Client: The target is the FAD assembly factor SdhE from Pseudomonadota: MVEDVELNRLFWHSRRGMLELDVLLVPFTKEVYATLNEVDRALYVRLLTCEDQDMFGWFMERSESEDPELQRMVRMILDRVQPK

The starting antibody Fv, numbered sequentially along each chain, is: VH: QVQLVQSGAEVKKPGASVKVSCKGSGYTFTDYYMHWVRQAPGQRLEWIGEINLGKGTPMYNQKFKGRVTLTVDISASTAYMELSSLRSEDTAVYYCARYVYDYGTGFYFDVWGQGTLVTVSS VL: DVVMTQSPLSLPVTPGEPASISCRSSQSLSNSEGLNFVNWYLQKPGQSPQLLIYGVSIRLSGVPDRFSGSGSGTDFTLKISRVEAEDVGVYYCMQSFDFPRTFGQGTKVEIK

Here is the predicted structure of the unmutated complex.
Amino acid sequence: MVEDVELNRLFWHSRRGMLELDVLLVPFTKEVYATLNEVDRALYVRLLTCEDQDMFGWFMERSESEDPELQRMVRMILDRVQPK
Amino acid sequence: QVQLVQSGAEVKKPGASVKVSCKGSGYTFTDYYMHWVRQAPGQRLEWIGEINLGKGTPMYNQKFKGRVTLTVDISASTAYMELSSLRSEDTAVYYCARYVYDYGTGFYFDVWGQGTLVTVSS
Amino acid sequence: DVVMTQSPLSLPVTPGEPASISCRSSQSLSNSEGLNFVNWYLQKPGQSPQLLIYGVSIRLSGVPDRFSGSGSGTDFTLKISRVEAEDVGVYYCMQSFDFPRTFGQGTKVEIK
């Protein structure tokens, strides 16, 4: 019950005002978040508090976060969907 | 088949407001974003803003901030664009368009409404 | 705002001949992975715009293969290998790399 409330809140926060973010964040919340360790879960929650414009720049790879941990999380999310 | 059907032409005086509707059919409406684009006579297409139809969260072109409001009525599968404090330069055809993603290749407008002519004259 | 500049603005073409439309952006539209965020639309007389090409070079299903797109960075091109009467209208490039999303001025293609 508490876990369901928290997950529903994360789903809501991962839906942004930009499709470019939604296609990355929503599936990551649904499919990866529960498999993360406690440190990375907290890091993802903190990422979701960032401004949409900042995240857009990071995920479109126009810029990088100056916070190395946030940039590590951005890289993790991108690595999941980018062809290699 | 996917369709976007817009409300009819409007004639307004300067200082008034207009509200254009866009009804979607043939798809799961709330799975998509709706965008609004206008075209003044002889001018380029101009992006007004977008709205997440499932969440109702809008984003606006800064040029229109404070004058435009995007909303959705989920139960009616209808998006709305309201533009206030109308001026003669707001005379244009207003389009709604569905914005979609093809994974790994890009984002684009795949379906457009038929357009709504808004004429602002004194 | 990213400015998209098309040339030519008017392009009269003899049927069966090629056409080439240039679109130049005021800043690079490539991300650090080399992906470019440019689309091409055609607005036929009296109609709404329709998508032709997205992701610089990918034709929408049903778009004839006489249409092709290319380019990167700041320079993008739409080519029509053999113009047909149904191809008349105004062609727009669009970028979705930065906000606001912006379009070129349009290139009017017409039969001479």

Consultant: All the structures and binding effects discussed here are computed predictions rather than measurements.

Client: True or false: the light chain (LC) variant D98S would outperform the starting design in binding the target.

Consultant: False, it is predicted to underperform badly. LC Asp98, in CDR-L3, lies against target Arg62 and forms a salt bridge with it. Serine lacks that charge, but the variant has no reliable modelled pose, so the cause of the loss is uncertain. The start remains the incumbent, our best design so far.

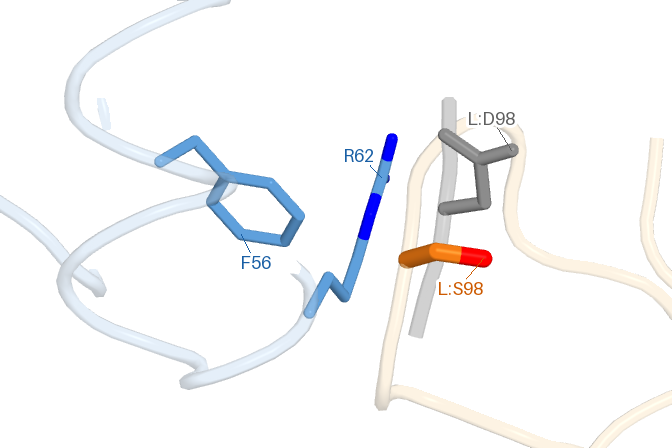
LC D98S near target Phe56 and Arg62, with the old side chain gray, the new one orange and target residues blue. Dashes in these pictures mark polar contacts in a single prediction; the description keeps to bonds found in a majority of the models.

Client: With F107R in the heavy chain (HC), is binding tightened or loosened?

Consultant: Loosened greatly, by the look of the prediction. HC Phe107, in CDR-H3, rests against target Leu19, Glu20 and Val23. Arginine could in principle pair with the glutamate, but no convincing complex emerges. Its charge probably suits the neighboring hydrophobic side chains poorly.

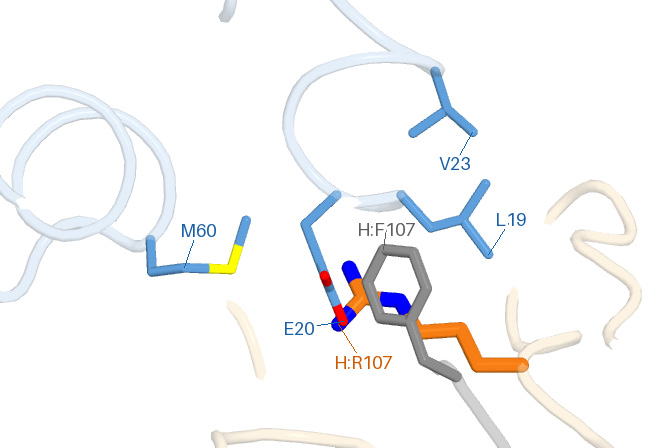
HC F107R with target Leu19, Glu20, Val23 and Met60.

Client: Classify the effect of HC Y101K on affinity: enhancing, neutral, or detrimental?

Consultant: Strongly detrimental, as computed. HC Tyr101, also in CDR-H3, covers target Leu19 and Val23. The lysine variant cannot be placed with confidence, though a flexible, charged chain is plausibly a poor replacement for a broad ring over this greasy patch.

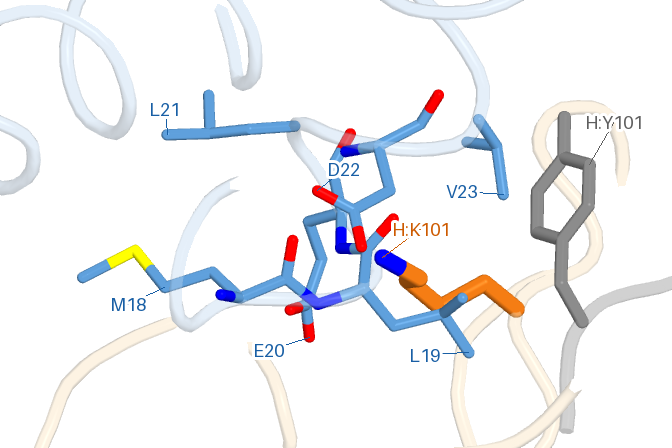
HC Y101K, overlaid on the incumbent's pose, with target Met18 through Val23.

Client: Would HC F107D disrupt binding to the target?

Consultant: Yes, severe disruption is predicted. The ring that meets target Leu19, Glu20 and Val23 is gone, and the new pose is unresolved. Aspartate is likely too short and polar to cover that surface, and it may repel target Glu20.

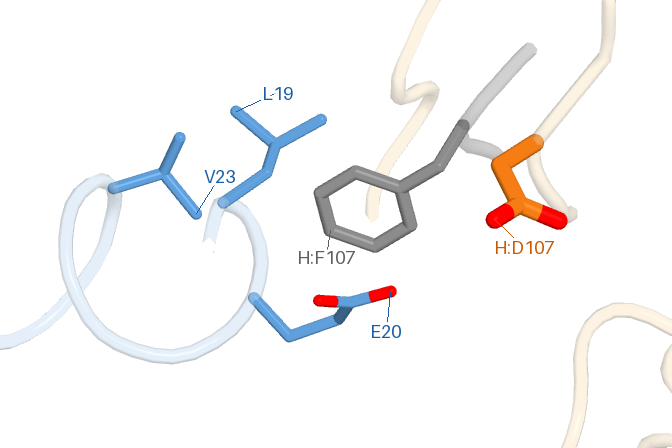
HC F107D with target Leu19, Glu20 and Val23.

Client: Rate LC F97M/R101G as positive, negative, or null for affinity.

Consultant: Negative, with a large expected loss. In CDR-L3, LC Phe97 leans on target Arg62, while LC Arg101 forms a salt bridge with target Glu20. Methionine gives up the flat aromatic face, and glycine cannot make the bridge. With both changed and no dependable pose, the blame cannot be divided.

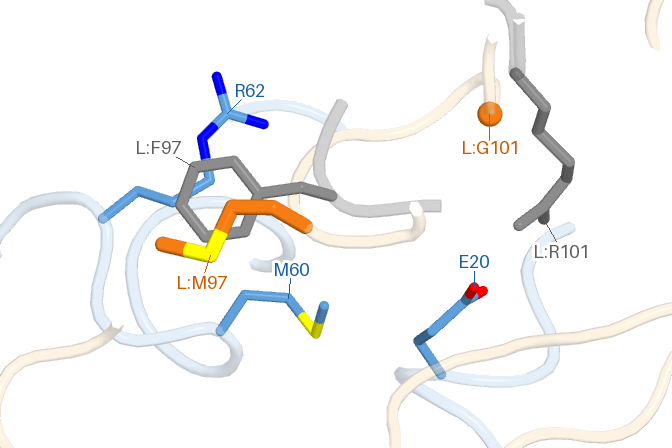
LC F97M/R101G, overlaid on the incumbent's pose, with target Glu20, Met60 and Arg62.

Client: True or false: LC F37S/R101E would bind better than the incumbent.

Consultant: False, its predicted binding is far weaker. LC Phe37, in CDR-L1, contacts target Met60, and serine offers little nonpolar surface in its place. LC R101E turns the partner of target Glu20 into a like charge. Repulsion is a reasonable suspect, but the pose is uncertain and neither substitution is seen alone.

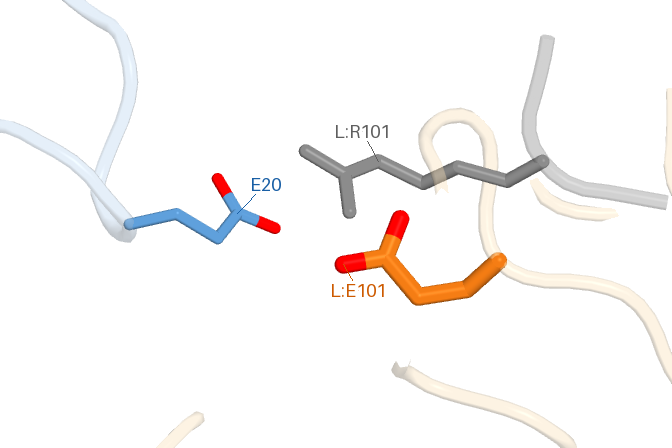
LC R101E with target Glu20.

Client: Does HC M59Y tighten or loosen binding?

Consultant: It loosens it in the model, though less drastically than the preceding variants. HC Met59, in CDR-H2, touches target Met18. A rigid tyrosine may fit less easily than a pliable methionine, but there is no trustworthy pose to confirm that.

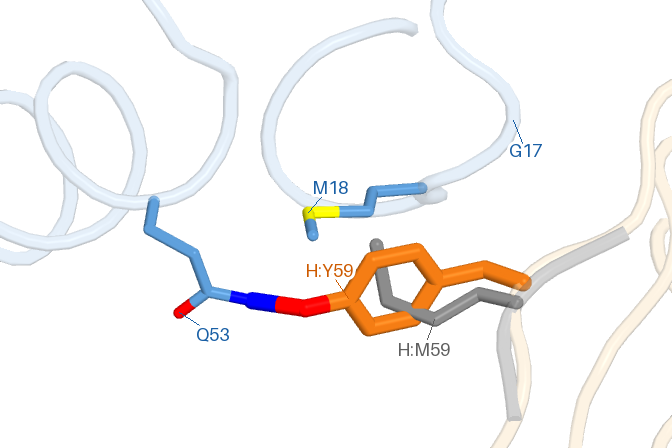
HC M59Y with target Gly17, Met18 and Gln53.

Client: Is HC Y33N enhancing, neutral, or detrimental for affinity?

Consultant: Detrimental, by a wide predicted margin. HC Tyr33, in CDR-H1, lies across target Gly17, Met18, Leu19 and Asp22. It also hydrogen-bonds to that aspartate and to the backbone of target Arg16 and Met18. The variant finds no clear placement. Asparagine can form hydrogen bonds, but presumably lacks the reach and surface to do tyrosine's combined job.

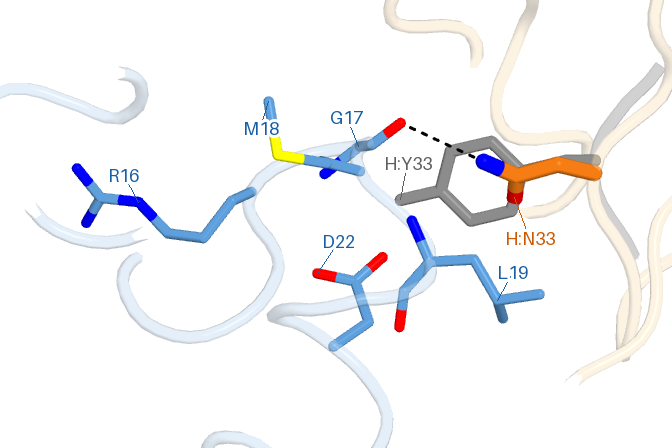
HC Y33N with target Arg16, Gly17, Met18, Leu19 and Asp22.

Client: Would HC F107K/LC F97Y disrupt binding?

Consultant: Yes, modelled binding falls sharply. Lysine brings a charge where HC Phe107 meets target Leu19, Glu20 and Val23, while LC F97Y adds a hydroxyl to the ring beside target Arg62. The new contacts cannot be established. Earlier results at HC Phe107 cast suspicion on the lysine without clearing the tyrosine.

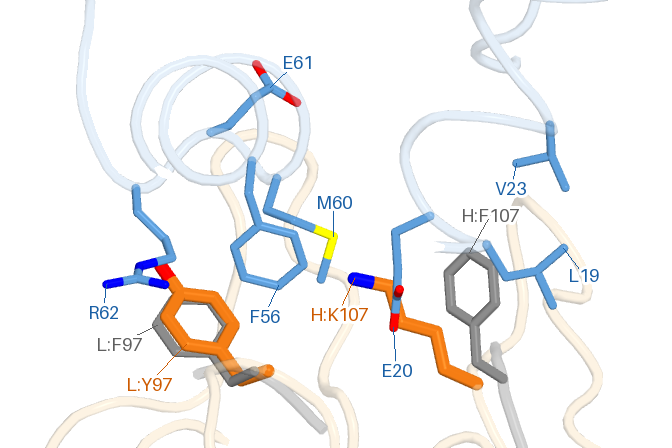
HC F107K/LC F97Y, overlaid on the incumbent's pose, with target residues including Leu19, Glu20, Val23 and Arg62.

Client: How would you rate LC E33I for affinity: positive, negative, or null?

Consultant: Positive, according to the prediction. LC Glu33, in CDR-L1, sits near the like charge of target Glu61, whereas isoleucine settles against target Met60. Exchanging repulsion for hydrophobic contact probably explains the gain.

Elsewhere, HC Thr57 now meets target Gly17. There are apparent costs too: HC Glu50 approaches the negative target Glu20, and target Glu61 loses its packing with LC Asn31 and a backbone hydrogen bond with LC Ser32. This variant becomes the incumbent, so LC E33I is carried forward.

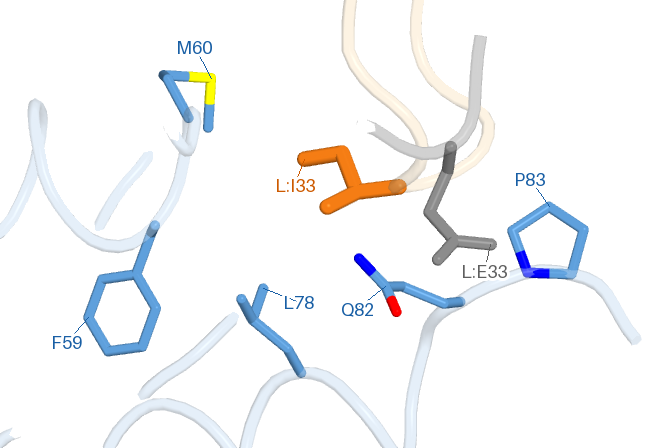
LC E33I, with the old binder overlaid on the new pose, near target Phe59, Met60, Leu78, Gln82 and Pro83.

Client: True or false: adding HC F107W would improve on this incumbent.

Consultant: False, it is expected to bind much less well. Tryptophan keeps contact with target Leu19 but not Glu20 or Val23, and the binder shifts. HC Tyr103 reaches target Pro27, yet HC Tyr33 loses its hydrogen bond to the target Arg16 backbone and its contact with target Gly17 and Leu19. The larger ring seems to unsettle the surrounding fit.

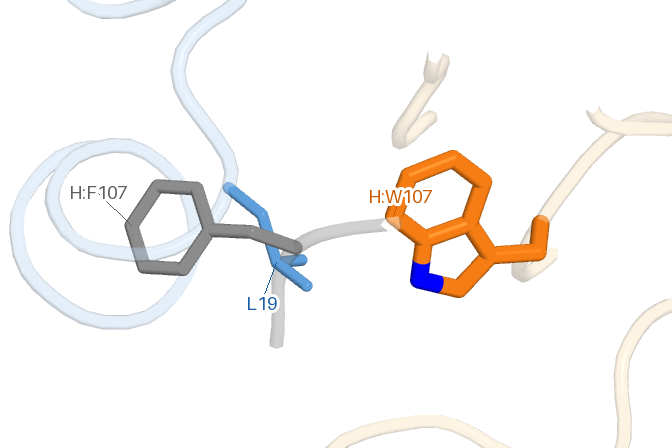
HC F107W, with the old binder overlaid on the new pose, beside target Leu19.

Client: With HC F107Y, is binding tightened or loosened?

Consultant: Loosened considerably, the model suggests. Unlike phenylalanine, tyrosine makes no lasting target contact here. The binder moves, and HC Tyr33 gives up its hydrogen bonds to target Arg16 and Asp22 while gaining one to target Asp52. New contacts, including a salt bridge from HC Lys55 to target Glu51, do not compensate. Apparently even an added hydroxyl is hard to accommodate.

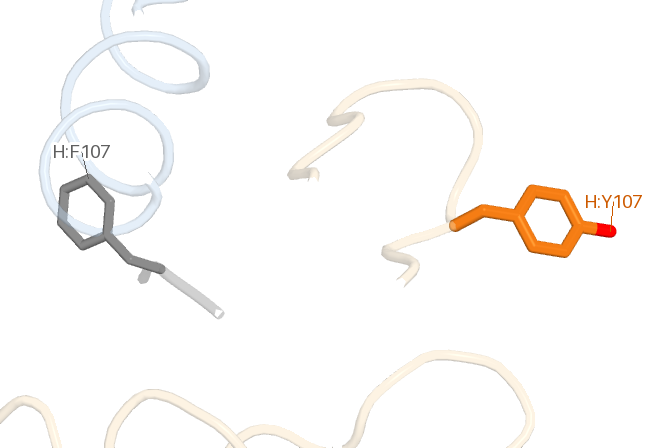
HC F107Y, with the old binder overlaid on the new pose and no target residue near enough to draw.

Client: Classify LC F99Y: enhancing, neutral, or detrimental?

Consultant: Detrimental to predicted affinity. In the incumbent, LC Phe99 of CDR-L3 rests on target Gln53. Tyrosine lies against target Met18 and Phe56 instead, and HC Met59 loses touch with target Asp52. The hydroxyl may be unwelcome among nonpolar neighbors, although the contacts alone do not settle this.

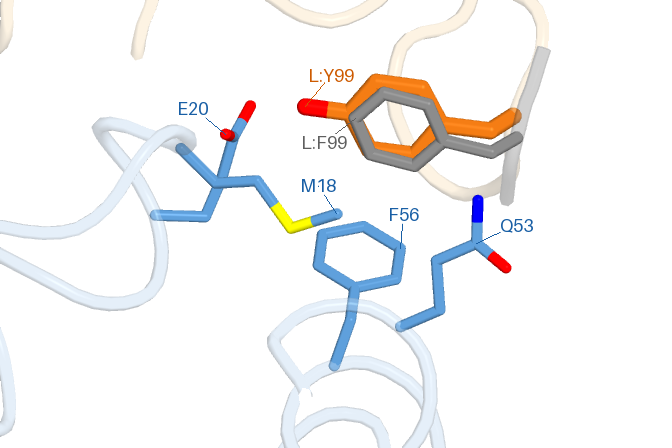
LC F99Y with target Met18, Glu20, Gln53 and Phe56.

Client: Would LC N31H/F37L disrupt binding?

Consultant: No, it is predicted to enhance binding. In CDR-L1, LC Asn31 only grazes target Met60, and the histidine has no consistent partner. LC Leu37 makes less contact with target Met60 than phenylalanine does. These local changes do not explain the gain, which may arise elsewhere: LC Ile33 reaches target Leu78, the LC Ser28 backbone hydrogen-bonds to target Arg62, and HC Glu50 meets target Met18. Both substitutions join the incumbent, with neither credited separately.

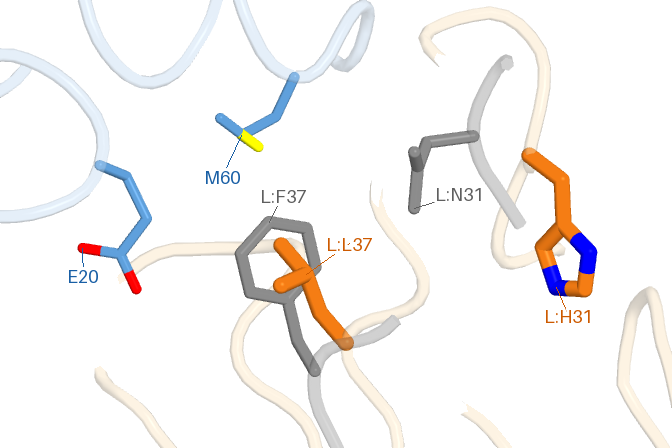
LC N31H/F37L with target Glu20 and Met60.

Client: Rate LC I33L/F99Y as positive, negative, or null.

Consultant: Strongly negative for computed affinity. LC Leu33 keeps isoleucine's contact with target Leu78 and adds Val81 and Gln82. LC Tyr99 retains target Met18 and Phe56 but loses Gln53. Among other changes, LC Ser32 gains a hydrogen bond to target Gln82, and LC Gln27 loses one to target Arg62. LC F99Y probably contributes, given its earlier result, but the leucine's share is unknown.

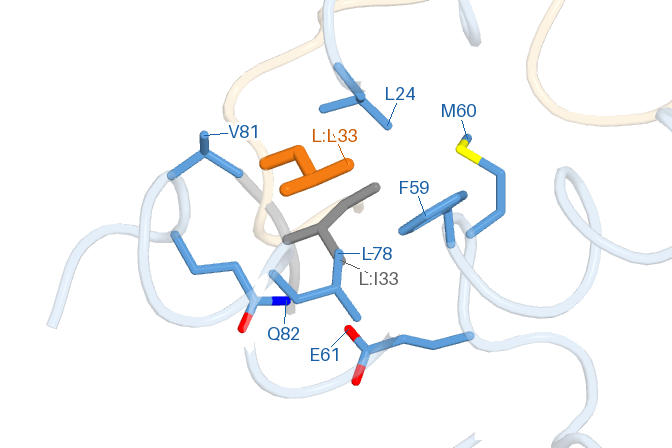
LC I33L with target residues including Met60, Leu78, Val81 and Gln82.

Client: True or false: LC D98G would outperform the incumbent.

Consultant: True, it is predicted to bind better, and it becomes the incumbent. Glycine gives up the salt bridge to target Arg62 and merely brushes that residue and target Phe56. The arginine also loses its hydrogen bond with LC Gln27 but gains one with the LC Ser30 backbone.

Serine removes the same charge and fares badly in the starting design, so charge alone cannot explain both results. Glycine may allow a loop shape that serine disfavors, or the intervening CDR-L1 substitutions may make the bridge dispensable.

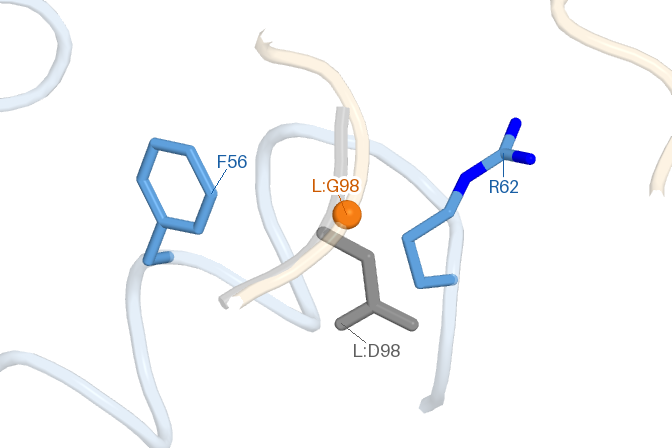
LC D98G with target Phe56 and Arg62.

Client: With HC Y33W/F107K, is binding tightened or loosened?

Consultant: Loosened markedly, going by the prediction. Tryptophan is bulkier than HC Tyr33 and lacks its hydroxyl, which likely upsets the hydrogen bonding around target Arg16, Met18 and Asp22. Lysine again removes the ring beside target Leu19 and Val23. No credible pose results, and either substitution could be responsible.

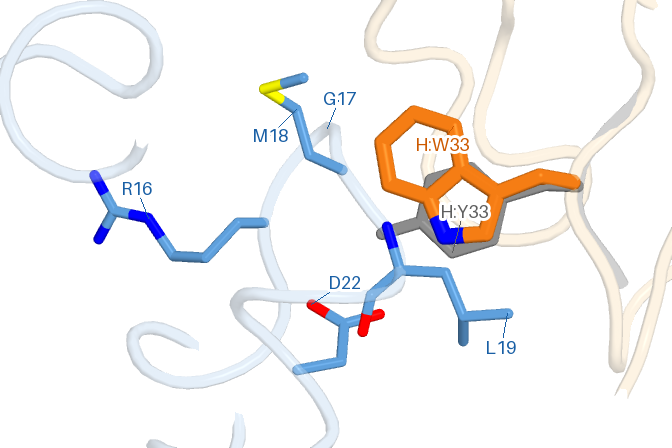
HC Y33W, overlaid on the incumbent's pose, with target Arg16, Gly17, Met18, Leu19 and Asp22.

Client: Which design is best overall?

Consultant: The one carrying LC N31H/E33I/F37L/D98G, with the HC unchanged. It is predicted to bind far better than the start, through a confidently modelled interface: VH: QVQLVQSGAEVKKPGASVKVSCKGSGYTFTDYYMHWVRQAPGQRLEWIGEINLGKGTPMYNQKFKGRVTLTVDISASTAYMELSSLRSEDTAVYYCARYVYDYGTGFYFDVWGQGTLVTVSS VL: DVVMTQSPLSLPVTPGEPASISCRSSQSLSHSIGLNLVNWYLQKPGQSPQLLIYGVSIRLSGVPDRFSGSGSGTDFTLKISRVEAEDVGVYYCMQSFGFPRTFGQGTKVEIK

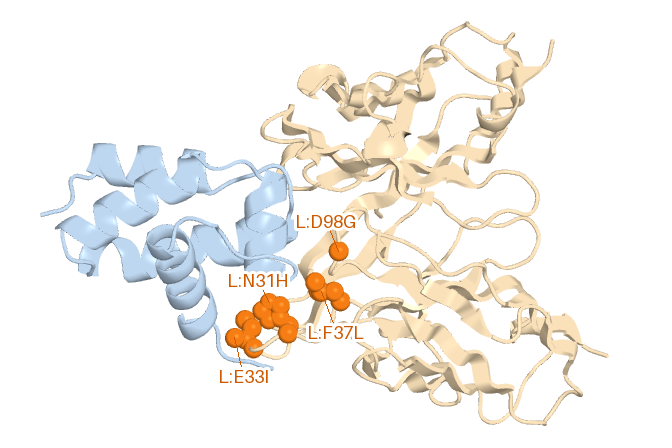
The whole final complex, with the target pale blue, the binder pale orange and side chains that differ from the start as orange spheres.

Client: What does this target want from a binder?

Consultant: The predictions favor closely fitted aromatics over the target stretch from Arg16 to Val23. HC Tyr33 and Tyr99 combine packing with hydrogen bonds, to target Asp22 and Glu20 respectively, while HC Tyr101 covers target Val23. HC Phe107 is preferred over every charged or aromatic replacement tried. Around them, LC Arg101 supplies a positive partner for target Glu20, HC Asn52 and Lys55 hydrogen-bond to the target backbone, and flexible HC Met59 and nonpolar LC Phe99 meet target Met18 and Gln53.

In CDR-L1, they favor hydrophobic LC Ile33, which ends up against target Leu78 and Val81, along with the LC His31 and Leu37 pair. In the final complex, that histidine contacts target Met60, Glu61 and Leu78 and hydrogen-bonds to the target Phe59 backbone. With glycine at LC position 98, target Arg62 is held by LC Phe97 and the CDR-L1 backbone.

They disfavor charges on the target's Leu19 and Val23 patch, an acidic side chain near target Glu61, tyrosine at HC position 59 or LC position 99, and replacing HC Tyr33. Removing LC Arg101 also looks risky, though that evidence comes only from paired substitutions.